# Designing a minibinder for acyl-CoA thioesterase I

The target is acyl-CoA thioesterase I from Methylophilaceae.

Target sequence: MKRYFLFLLTAFLFAACSGGQQYAAVPAGATVLILGDSLTYGTGAEQGQDYPSILAANSGWNIINAGVPGDTSADGLDRLPELLDQHKASLLIVALGGNDFLRRLPEKETAGNLSSVLAEARNRGIQAILLAIPQFSPIGAAVGSLSDHPLYEKLANEARVPLVENVFSGVLAKNALKADPIHPNAEGYRIVEDNLRTGLKEKGFLNQESPAQ

Starting binder sequence: SRRARRRRMRRLLRLALALLLGGYADFLRNPSPNPAVKQEEADAHRFMFEELGEAMEEDRRAA

Computed backbone of the complex, before any changes:
């Protein structure tokens, strides 16, 4: 009991002293940049029904939706420096890889591009969080069972950034929540936002308090 | 073996059902007017047909 208490206290103190790696809560009114593709843009639903818009309403954050339909991890990396110059983000949310998987691009290239995205944020002193994207599996979607691509867990561990799992997988596995085989509908995006918001609270980025009642 | 053939046949059936039940035919009938989204639709459609073609070729070689 004493040894475990001392170990836990020591680990907590080292985490606090290591700086840069620790998460800081992001207050209402702060700018949050979401770097993504069509799933972030909101393809499959109308304007305002995308998960970034819903999250803005629920968090009080000033969310910059940097979703571009068709973007790969490489495309997102190419855009990132200018986006970070233009916006004073307190948090970067990274939601890329789906188009890499659709196009069967090499996984090492996807992981490398995402690693560079996370490094760019870190070099600027900007907190980042990675969203796991499901593997593209037509059979898995048809039987209601999709898994996040395993590269995200490995990358998040190596880059020492938080990972939110299962943001999209349950939605993309249900035809009733999709506008087409690869994009959520409006109800699907509400569930994506709920999953993401829950993960953001669990990681300590979003406070438990509602911004307005 | 009969077990291996049965597994490949089940994979082919599941891929065919995923194509039919997943709404991929709707991409052909109602393509997106947004060029980038249309490209995503084409990529997903190609992925499906490549998977189906690979499964059919495996079945032919095993026969």
């Amino acid at each position: 009991m004493k040894r475990y208490f001392l170990f836990l206290l020591t680990a907590f103190l080292f985490a606090a002293c290591s700086g840069g790696q620790q998460y800081a809560a992001v207050p209402a009114g702060a700018t949050v940049l979401i770097l993504g593709d069509s799933l972030t843009y909101g393809t499959g639903a109308e304007q305002g029904q995308d998960y970034p818009s819903i999250l803005a309403a629920n968090s009080g954050w000033n969310i910059i939706n940097a979703g571009v339909p068709g973007d790969t991890s490489a495309d997102g990396l190419d855009r990132l420096p200018e986006l970070l110059d233009q916006h004073k983000a307190s948090l970067l949310i990274v939601a890329l890889g789906g188009n890499d998987f659709l196009r069967r691009l090499p996984e090492k290239e996807t992981a490398g591009n995402l690693s560079s995205v996370l490094a760019e944020a870190r070099n600027r002193g900007i907190q980042a969080i990675l969203l796991a994207i499901p593997q593209f599996s037509p059979i898995g979607a048809a039987v209601g069972s999709l898994s996040d691509h395993p590269l995200y867990e490995k990358l998040a561990n190596e880059a020492r950034v938080p990972l939110v799992e299962n943001v999209f997988s349950g939605v993309l596995a249900k035809n009733a929540l999709k506008a087409d085989p690869i994009h959520p509908n409006a109800e699907g995006y509400r569930i994506v936002e709920d999953n993401l918001r829950t993960g953001l609270k669990e990681k300590g980025f979003l406070n438990q308090e509602s911004p307005a009642q | 073996s009969r077990r291996a053939r049965r597994r490949r046949m089940r994979r082919l059936l599941r891929l065919a059902l995923a194509l039919l039940l997943g709404g991929y035919a709707d991409f052909l009938r109602n393509p997106s007017p947004n060029p980038a989204v249309k490209q995503e639709e084409a990529d997903a459609h190609r992925f499906m047909f490549e998977e189906l073609g690979e499964a059919m070729e495996e079945d032919r070689r095993a026969a």

All structures and binding effects described here are computed, not measured.

## The front of helix 2 and its neighbours

Which is predicted to bind more tightly, the Val37Tyr design or the starting binder, our baseline?

Result: The baseline, by a wide margin. Val37, on binder helix 2, rests against the target's loop residues Thr43 and Pro69. With tyrosine there, the binder cannot be placed reliably, so the ring may be too large for the spot.

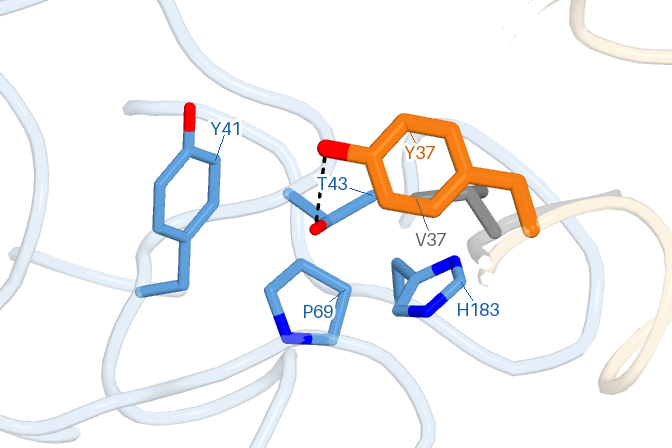
Val37Tyr, with the old side chain in gray, the new one in orange, and target residues Tyr41, Thr43, Pro69 and His183 in blue. These views use one predicted model apiece and draw its polar contacts as dashes; only those that persist from model to model count as bonds in the text.

Is Glu40Arg expected to bind less well than the baseline?

Result: Yes, far less well. The binder's Glu40 hydrogen-bonds to the target's Ser38, Asn99 and His183, and to the backbone of Gly70. Arginine is longer, positive and unable to accept hydrogen bonds as a carboxylate does, which may be why no convincing complex emerges.

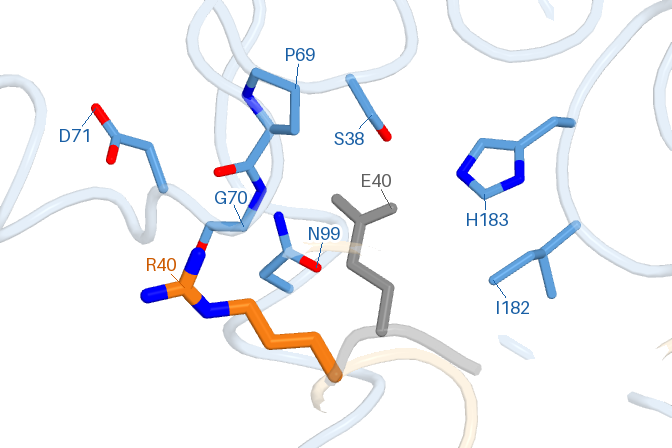
Glu40Arg overlaid on the baseline pose, near target residues Ser38, Gly70, Asn99 and His183.

Does predicted binding go up, go down or stay flat after Gly23Met/Tyr24Met/Val37Ser?

Result: Sharply down. On binder helix 1, Gly23 grazes the target's Pro181, while Tyr24 lies against that proline and the target's Phe136. The mutations remove this aromatic ring and make binder position 37 small and polar. The resulting pose is uncertain, and the blame cannot be divided.

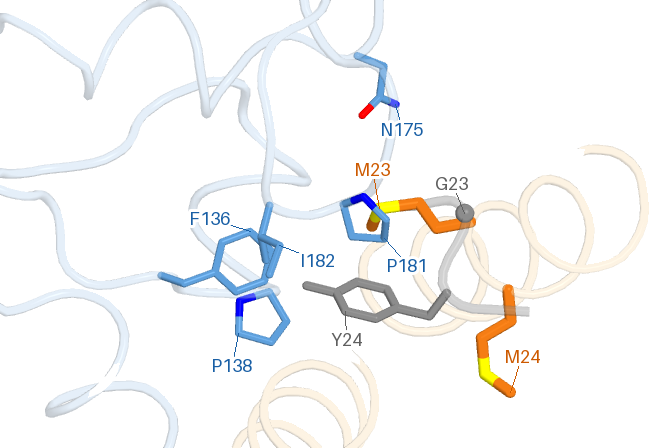
Tyr24Met and Gly23Met, with target residues Phe136, Pro138, Pro181 and Ile182.

What is the likely effect of Asp43Trp?

Result: A predicted gain in binding. Both side chains contact the target's Leu102 and Arg103, but a broad indole probably covers the leucine and the arginine's hydrocarbon stem better than a small acid can. Elsewhere, binder Glu51 gains hydrogen bonds to target Ser137 and the Ile139 backbone, while binder Glu40 loses its bond to target Asn99. This design becomes the baseline.

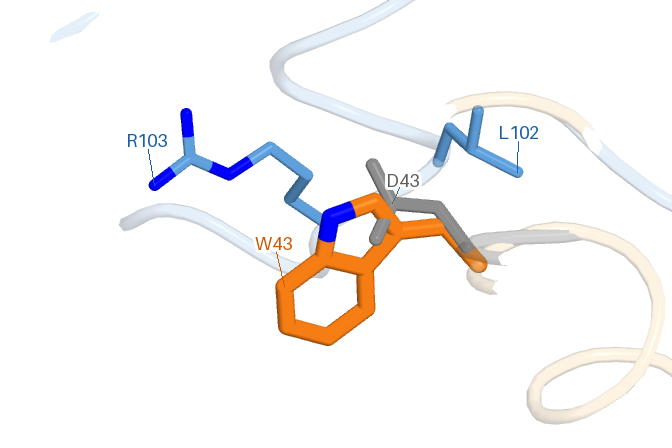
Asp43Trp beside target residues Leu102 and Arg103.

## Aromatics and charges along the interface

Set Val37Lys/Phe47Trp/Glu54Tyr against the baseline: which binds more tightly in the prediction?

Result: The baseline, by far. Its Phe47 nestles among the target's Leu102, Arg104, Phe136 and Pro138, and its Glu54 forms a salt bridge with that arginine. The design enlarges the ring, removes the acid and puts a charge in place of the binder's Val37. Any of these could account for its lack of a dependable pose.

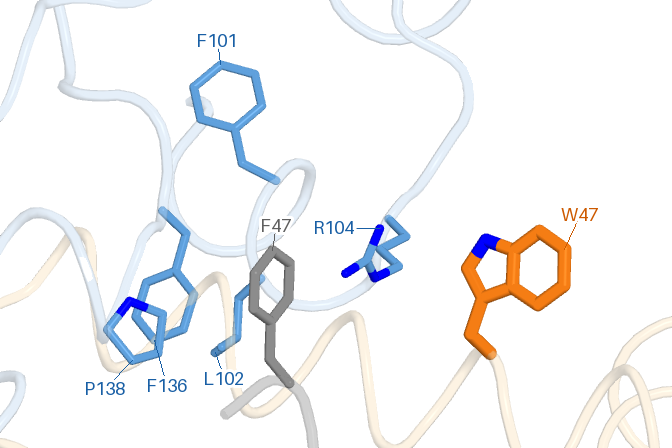
Phe47Trp overlaid on the baseline pose, among target residues Phe101, Leu102, Arg104, Phe136 and Pro138.

Does Leu15Tyr/Glu40Arg/Phe47Arg weaken predicted binding?

Result: Yes, greatly. Binder Leu15 normally touches target Ile139, but this design has no trustworthy placement. Glu40Arg is already damaging alone in the starting binder, and Phe47Arg would bring a positive charge toward the target's Arg104, so the result says little about Leu15Tyr.

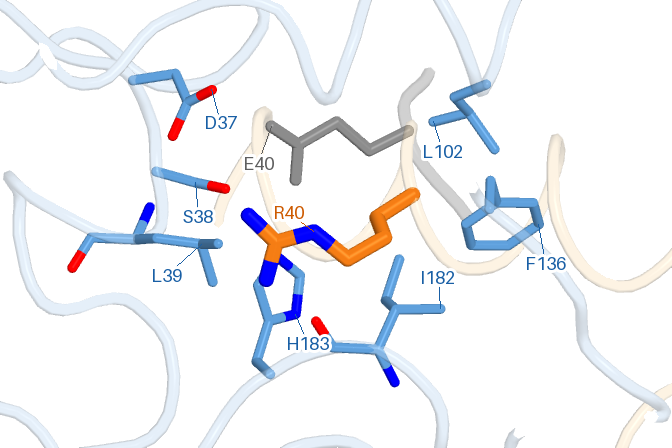
Glu40Arg superimposed on the baseline pose, with target residues including Asp37, Ser38, Ile182 and His183.

Up, down or flat: where does computed binding go with Leu15Val/Glu40Ala/Glu50Arg?

Result: A long way down. Alanine cannot make the side-chain hydrogen bonds of binder Glu40, and Glu50Arg reverses a charge that pairs with target Arg104. Valine also offers less reach toward target Ile139. All are plausible costs, though the modelled complex is too uncertain to show new contacts.

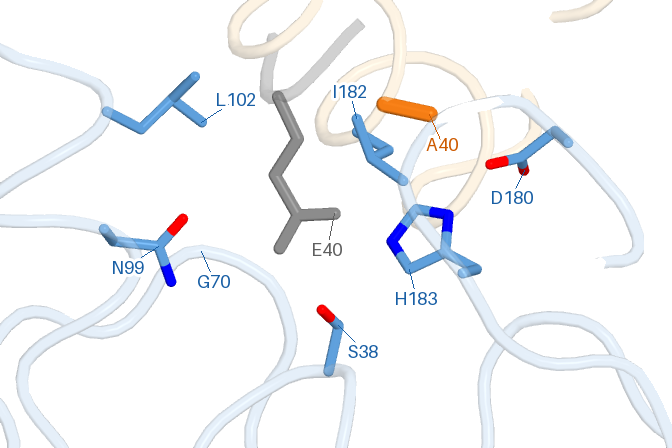
Glu40Ala overlaid on the baseline pose, near target residues Ser38, Gly70, Asn99 and His183.

What should we expect from Glu54Ala alone?

Result: A large predicted loss. The salt bridge to target Arg104 disappears, and alanine makes no lasting contact of its own. Binder Glu51 also lets go of target Ser137, and binder Leu19 of target Pro138, so the cost may extend beyond the missing charge.

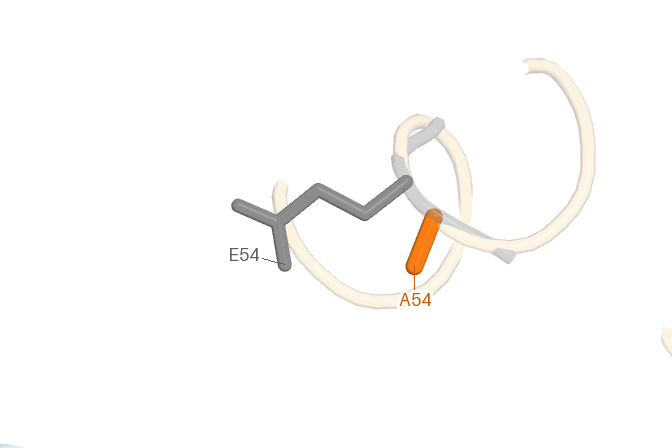
Glu54Ala, with the old binder overlaid on the new pose and no target residue near enough to draw.

Which has the tighter modelled binding, Ala44Tyr or the baseline?

Result: The baseline, by a lot. Binder Ala44 sits against the target's Phe136 and Ile182, and tyrosine keeps both while reaching Pro181. Meanwhile, binder Tyr24 loses touch with target Pro138 and Pro181. One reading is that the two tyrosines compete for the same surface.

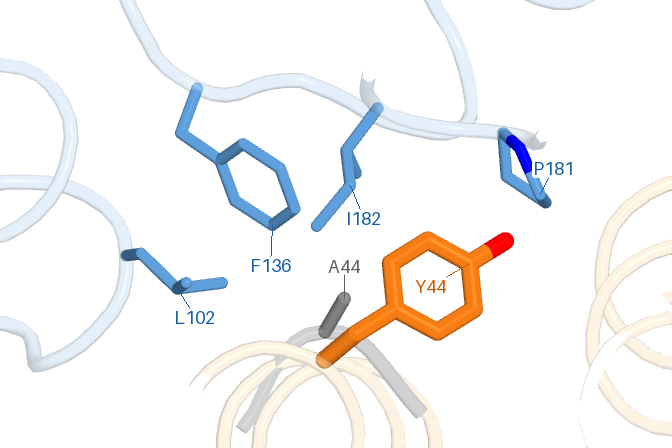
Ala44Tyr with target residues Leu102, Phe136, Pro181 and Ile182.

Is Glu40Ile predicted to bind less well than the baseline?

Result: Yes, much less well. Isoleucine has no polar group to offer the target's Ser38, His183 or Gly70 backbone, and the binder finds no clear docking position. Since arginine also fares badly here, the site appears to favor a hydrogen-bond acceptor.

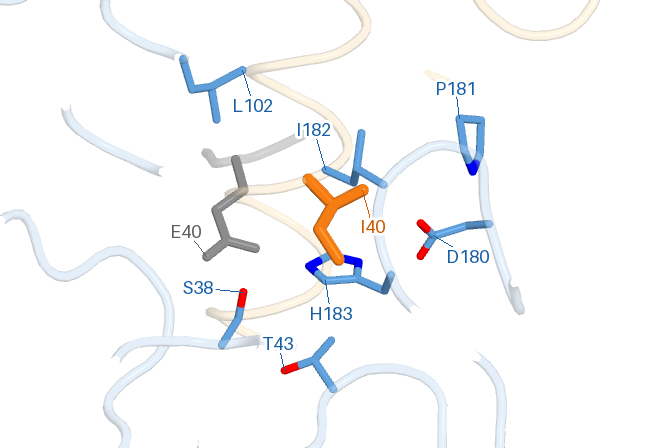
Glu40Ile superimposed on the baseline pose, near target residues Ser38, Thr43, Ile182 and His183.

Does predicted binding rise, fall or hold after Phe27Leu/Val37Ser/Glu51Ile?

Result: It falls steeply. In the baseline, binder Phe27 lies along the target loop of Asp180, Pro181 and Ile182, and binder Glu51 hydrogen-bonds to target Ser137 and the Ile139 backbone. The design gives up that ring, that acid and the nonpolar Val37 at once. No reliable pose remains, and the effects cannot be separated.

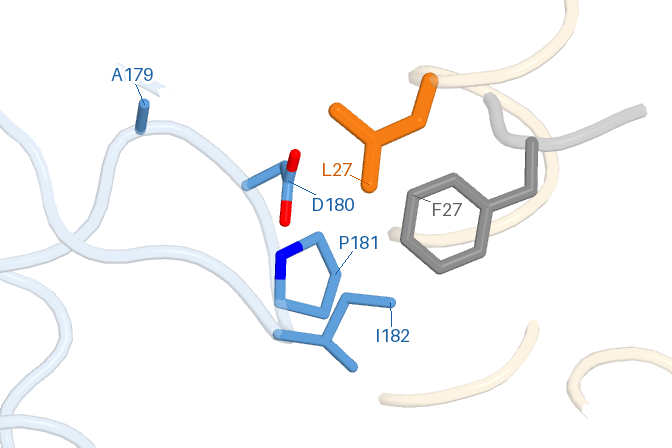
Phe27Leu overlaid on the baseline pose, beside target residues Ala179, Asp180, Pro181 and Ile182.

## Around the target's Arg104 and Phe136

What is Glu54Arg likely to do?

Result: Reduce predicted binding. The salt bridge with target Arg104 gives way to neighbouring positive charges. Yet the loss is smaller than with alanine, so charge at this position is not the whole story. Binder Glu51 now pairs with Arg104, which may partly compensate.

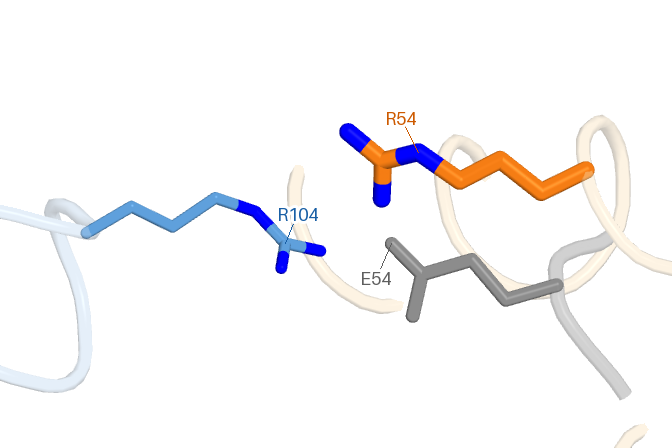
Glu54Arg beside the target's Arg104.

Between Phe47Met and the baseline, which is expected to hold the target more tightly?

Result: The baseline. Methionine touches the same target residues as phenylalanine (Leu102, Arg104, Phe136 and Pro138), so the contacts alone do not explain the drop. A flat, rigid ring may fill the space better than a flexible chain.

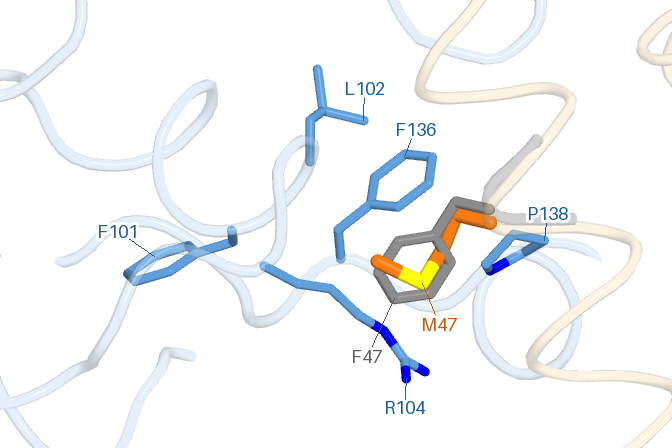
Phe47Met among target residues Phe101, Leu102, Arg104, Phe136 and Pro138.

Is Leu19Asn/Ala44Tyr/Glu54Ala predicted to bind less well than the baseline?

Result: No, it is predicted to bind better, and it becomes the new baseline. Binder Tyr44 contacts the target's Leu102, Phe136, Pro181 and Ile182. Where binder Leu19 leans on target Pro138 and Ala142, asparagine only brushes Ala142, and Glu54Ala again removes a salt bridge.

The pose also shifts. Binder Leu13, Leu15 and Ala16 gain contacts with target Ile139, Ala142 and Pro138, respectively, while binder Tyr24 leaves target Pro138 and Pro181. Ala44Tyr and Glu54Ala are each very costly alone, so the shift may be what accommodates them here. Leu19Asn is not tested separately, and the credit belongs to the combination.

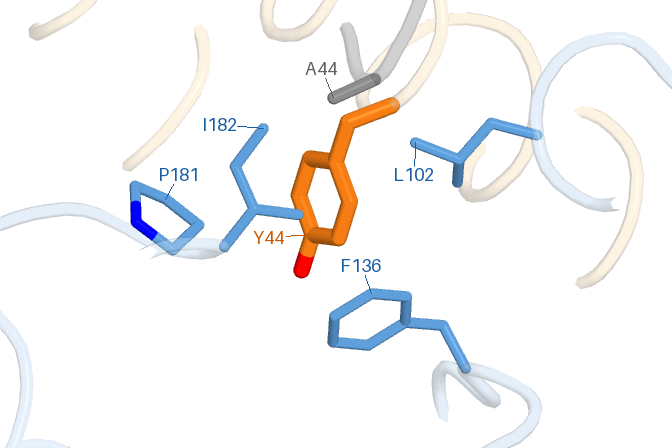
Ala44Tyr and the target's Leu102, Phe136, Pro181 and Ile182.

Up, down or flat: what is the binding prediction for Met48Gln?

Result: About flat. Binder Met48 lies against the target's Phe136, Ser137 and Pro138. Glutamine loses the Phe136 contact but keeps the others and hydrogen-bonds to the Ser137 backbone, apparently an even trade. The baseline keeps methionine.

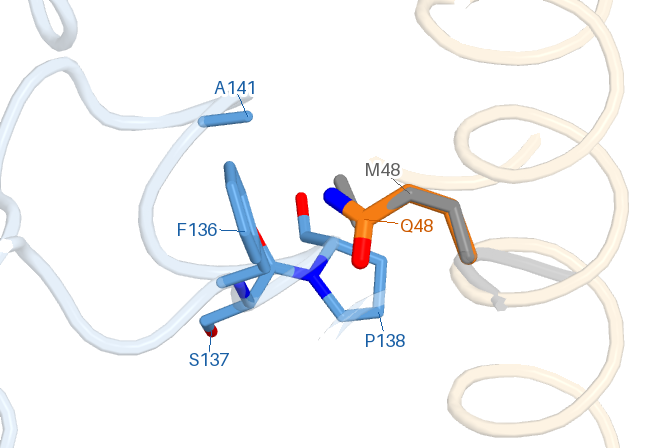
Met48Gln with target residues Phe136, Ser137, Pro138 and Ala141.

What is the likely effect of Leu15Tyr/Tyr44Leu/Phe47Trp?

Result: A large loss in predicted binding. In the baseline, binder Leu15 meets target Ala142, while binder Tyr44 and Phe47 share the target's Leu102 and Phe136. Enlarging two of these side chains and shrinking the other may spoil the fit, but there is no credible pose to inspect, and no single mutation can be blamed.

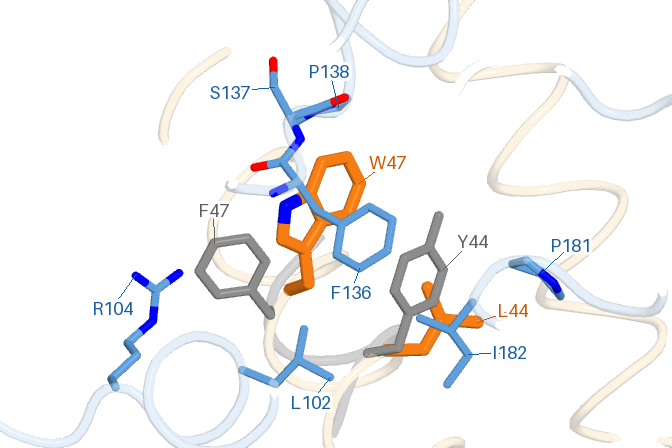
Phe47Trp and Tyr44Leu overlaid on the baseline pose, near target residues Leu102, Arg104, Phe136, Pro138 and Ile182.

## The whole interface

The best design overall carries Leu19Asn/Asp43Trp/Ala44Tyr/Glu54Ala. It is predicted to bind far better than the starting binder, and its interface is modelled with confidence.

Final binder sequence: SRRARRRRMRRLLRLALANLLGGYADFLRNPSPNPAVKQEEAWYHRFMFEELGAAMEEDRRAA

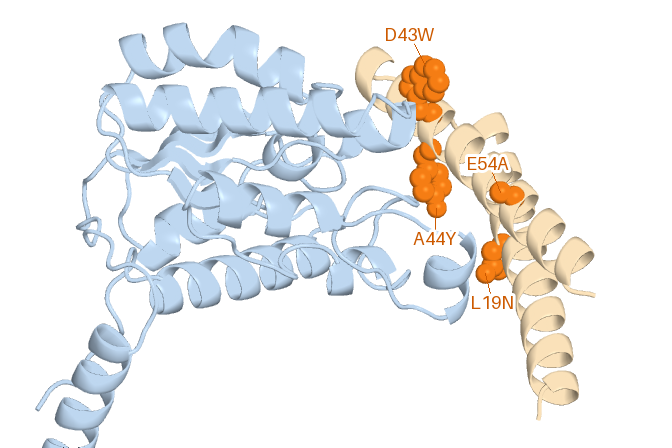
The final complex, with the target in pale blue, the binder in pale orange and side chains that differ from the start as orange spheres.

The predictions favor a binder whose helix 2 carries most of the interface. Position 40 calls for glutamate, hydrogen-bonded to the target's Ser38, His183 and Gly70 backbone. A compact valine suits position 37, against target Thr43 and Pro69. Tryptophan at 43 covers target Leu102 and Arg103, and phenylalanine at 47 is preferred to methionine near target Leu102 and Phe136. Position 48 accepts either methionine or glutamine.

Other preferences depend on context. Tyrosine at binder position 44 and alanine at 54 are favored only together and alongside Asn19, in a pose where helix 1 lays Leu12, Leu13, Leu15 and Ala16 on the target's nonpolar Pro138, Ile139, Ala142 and Val143. Even then, the target's Arg104 has acidic partners in binder Glu50 and Glu51.

The predictions argue against tyrosine at binder position 37, a positive or nonpolar side chain at 40, and either adding Tyr44 or removing Glu54 in isolation.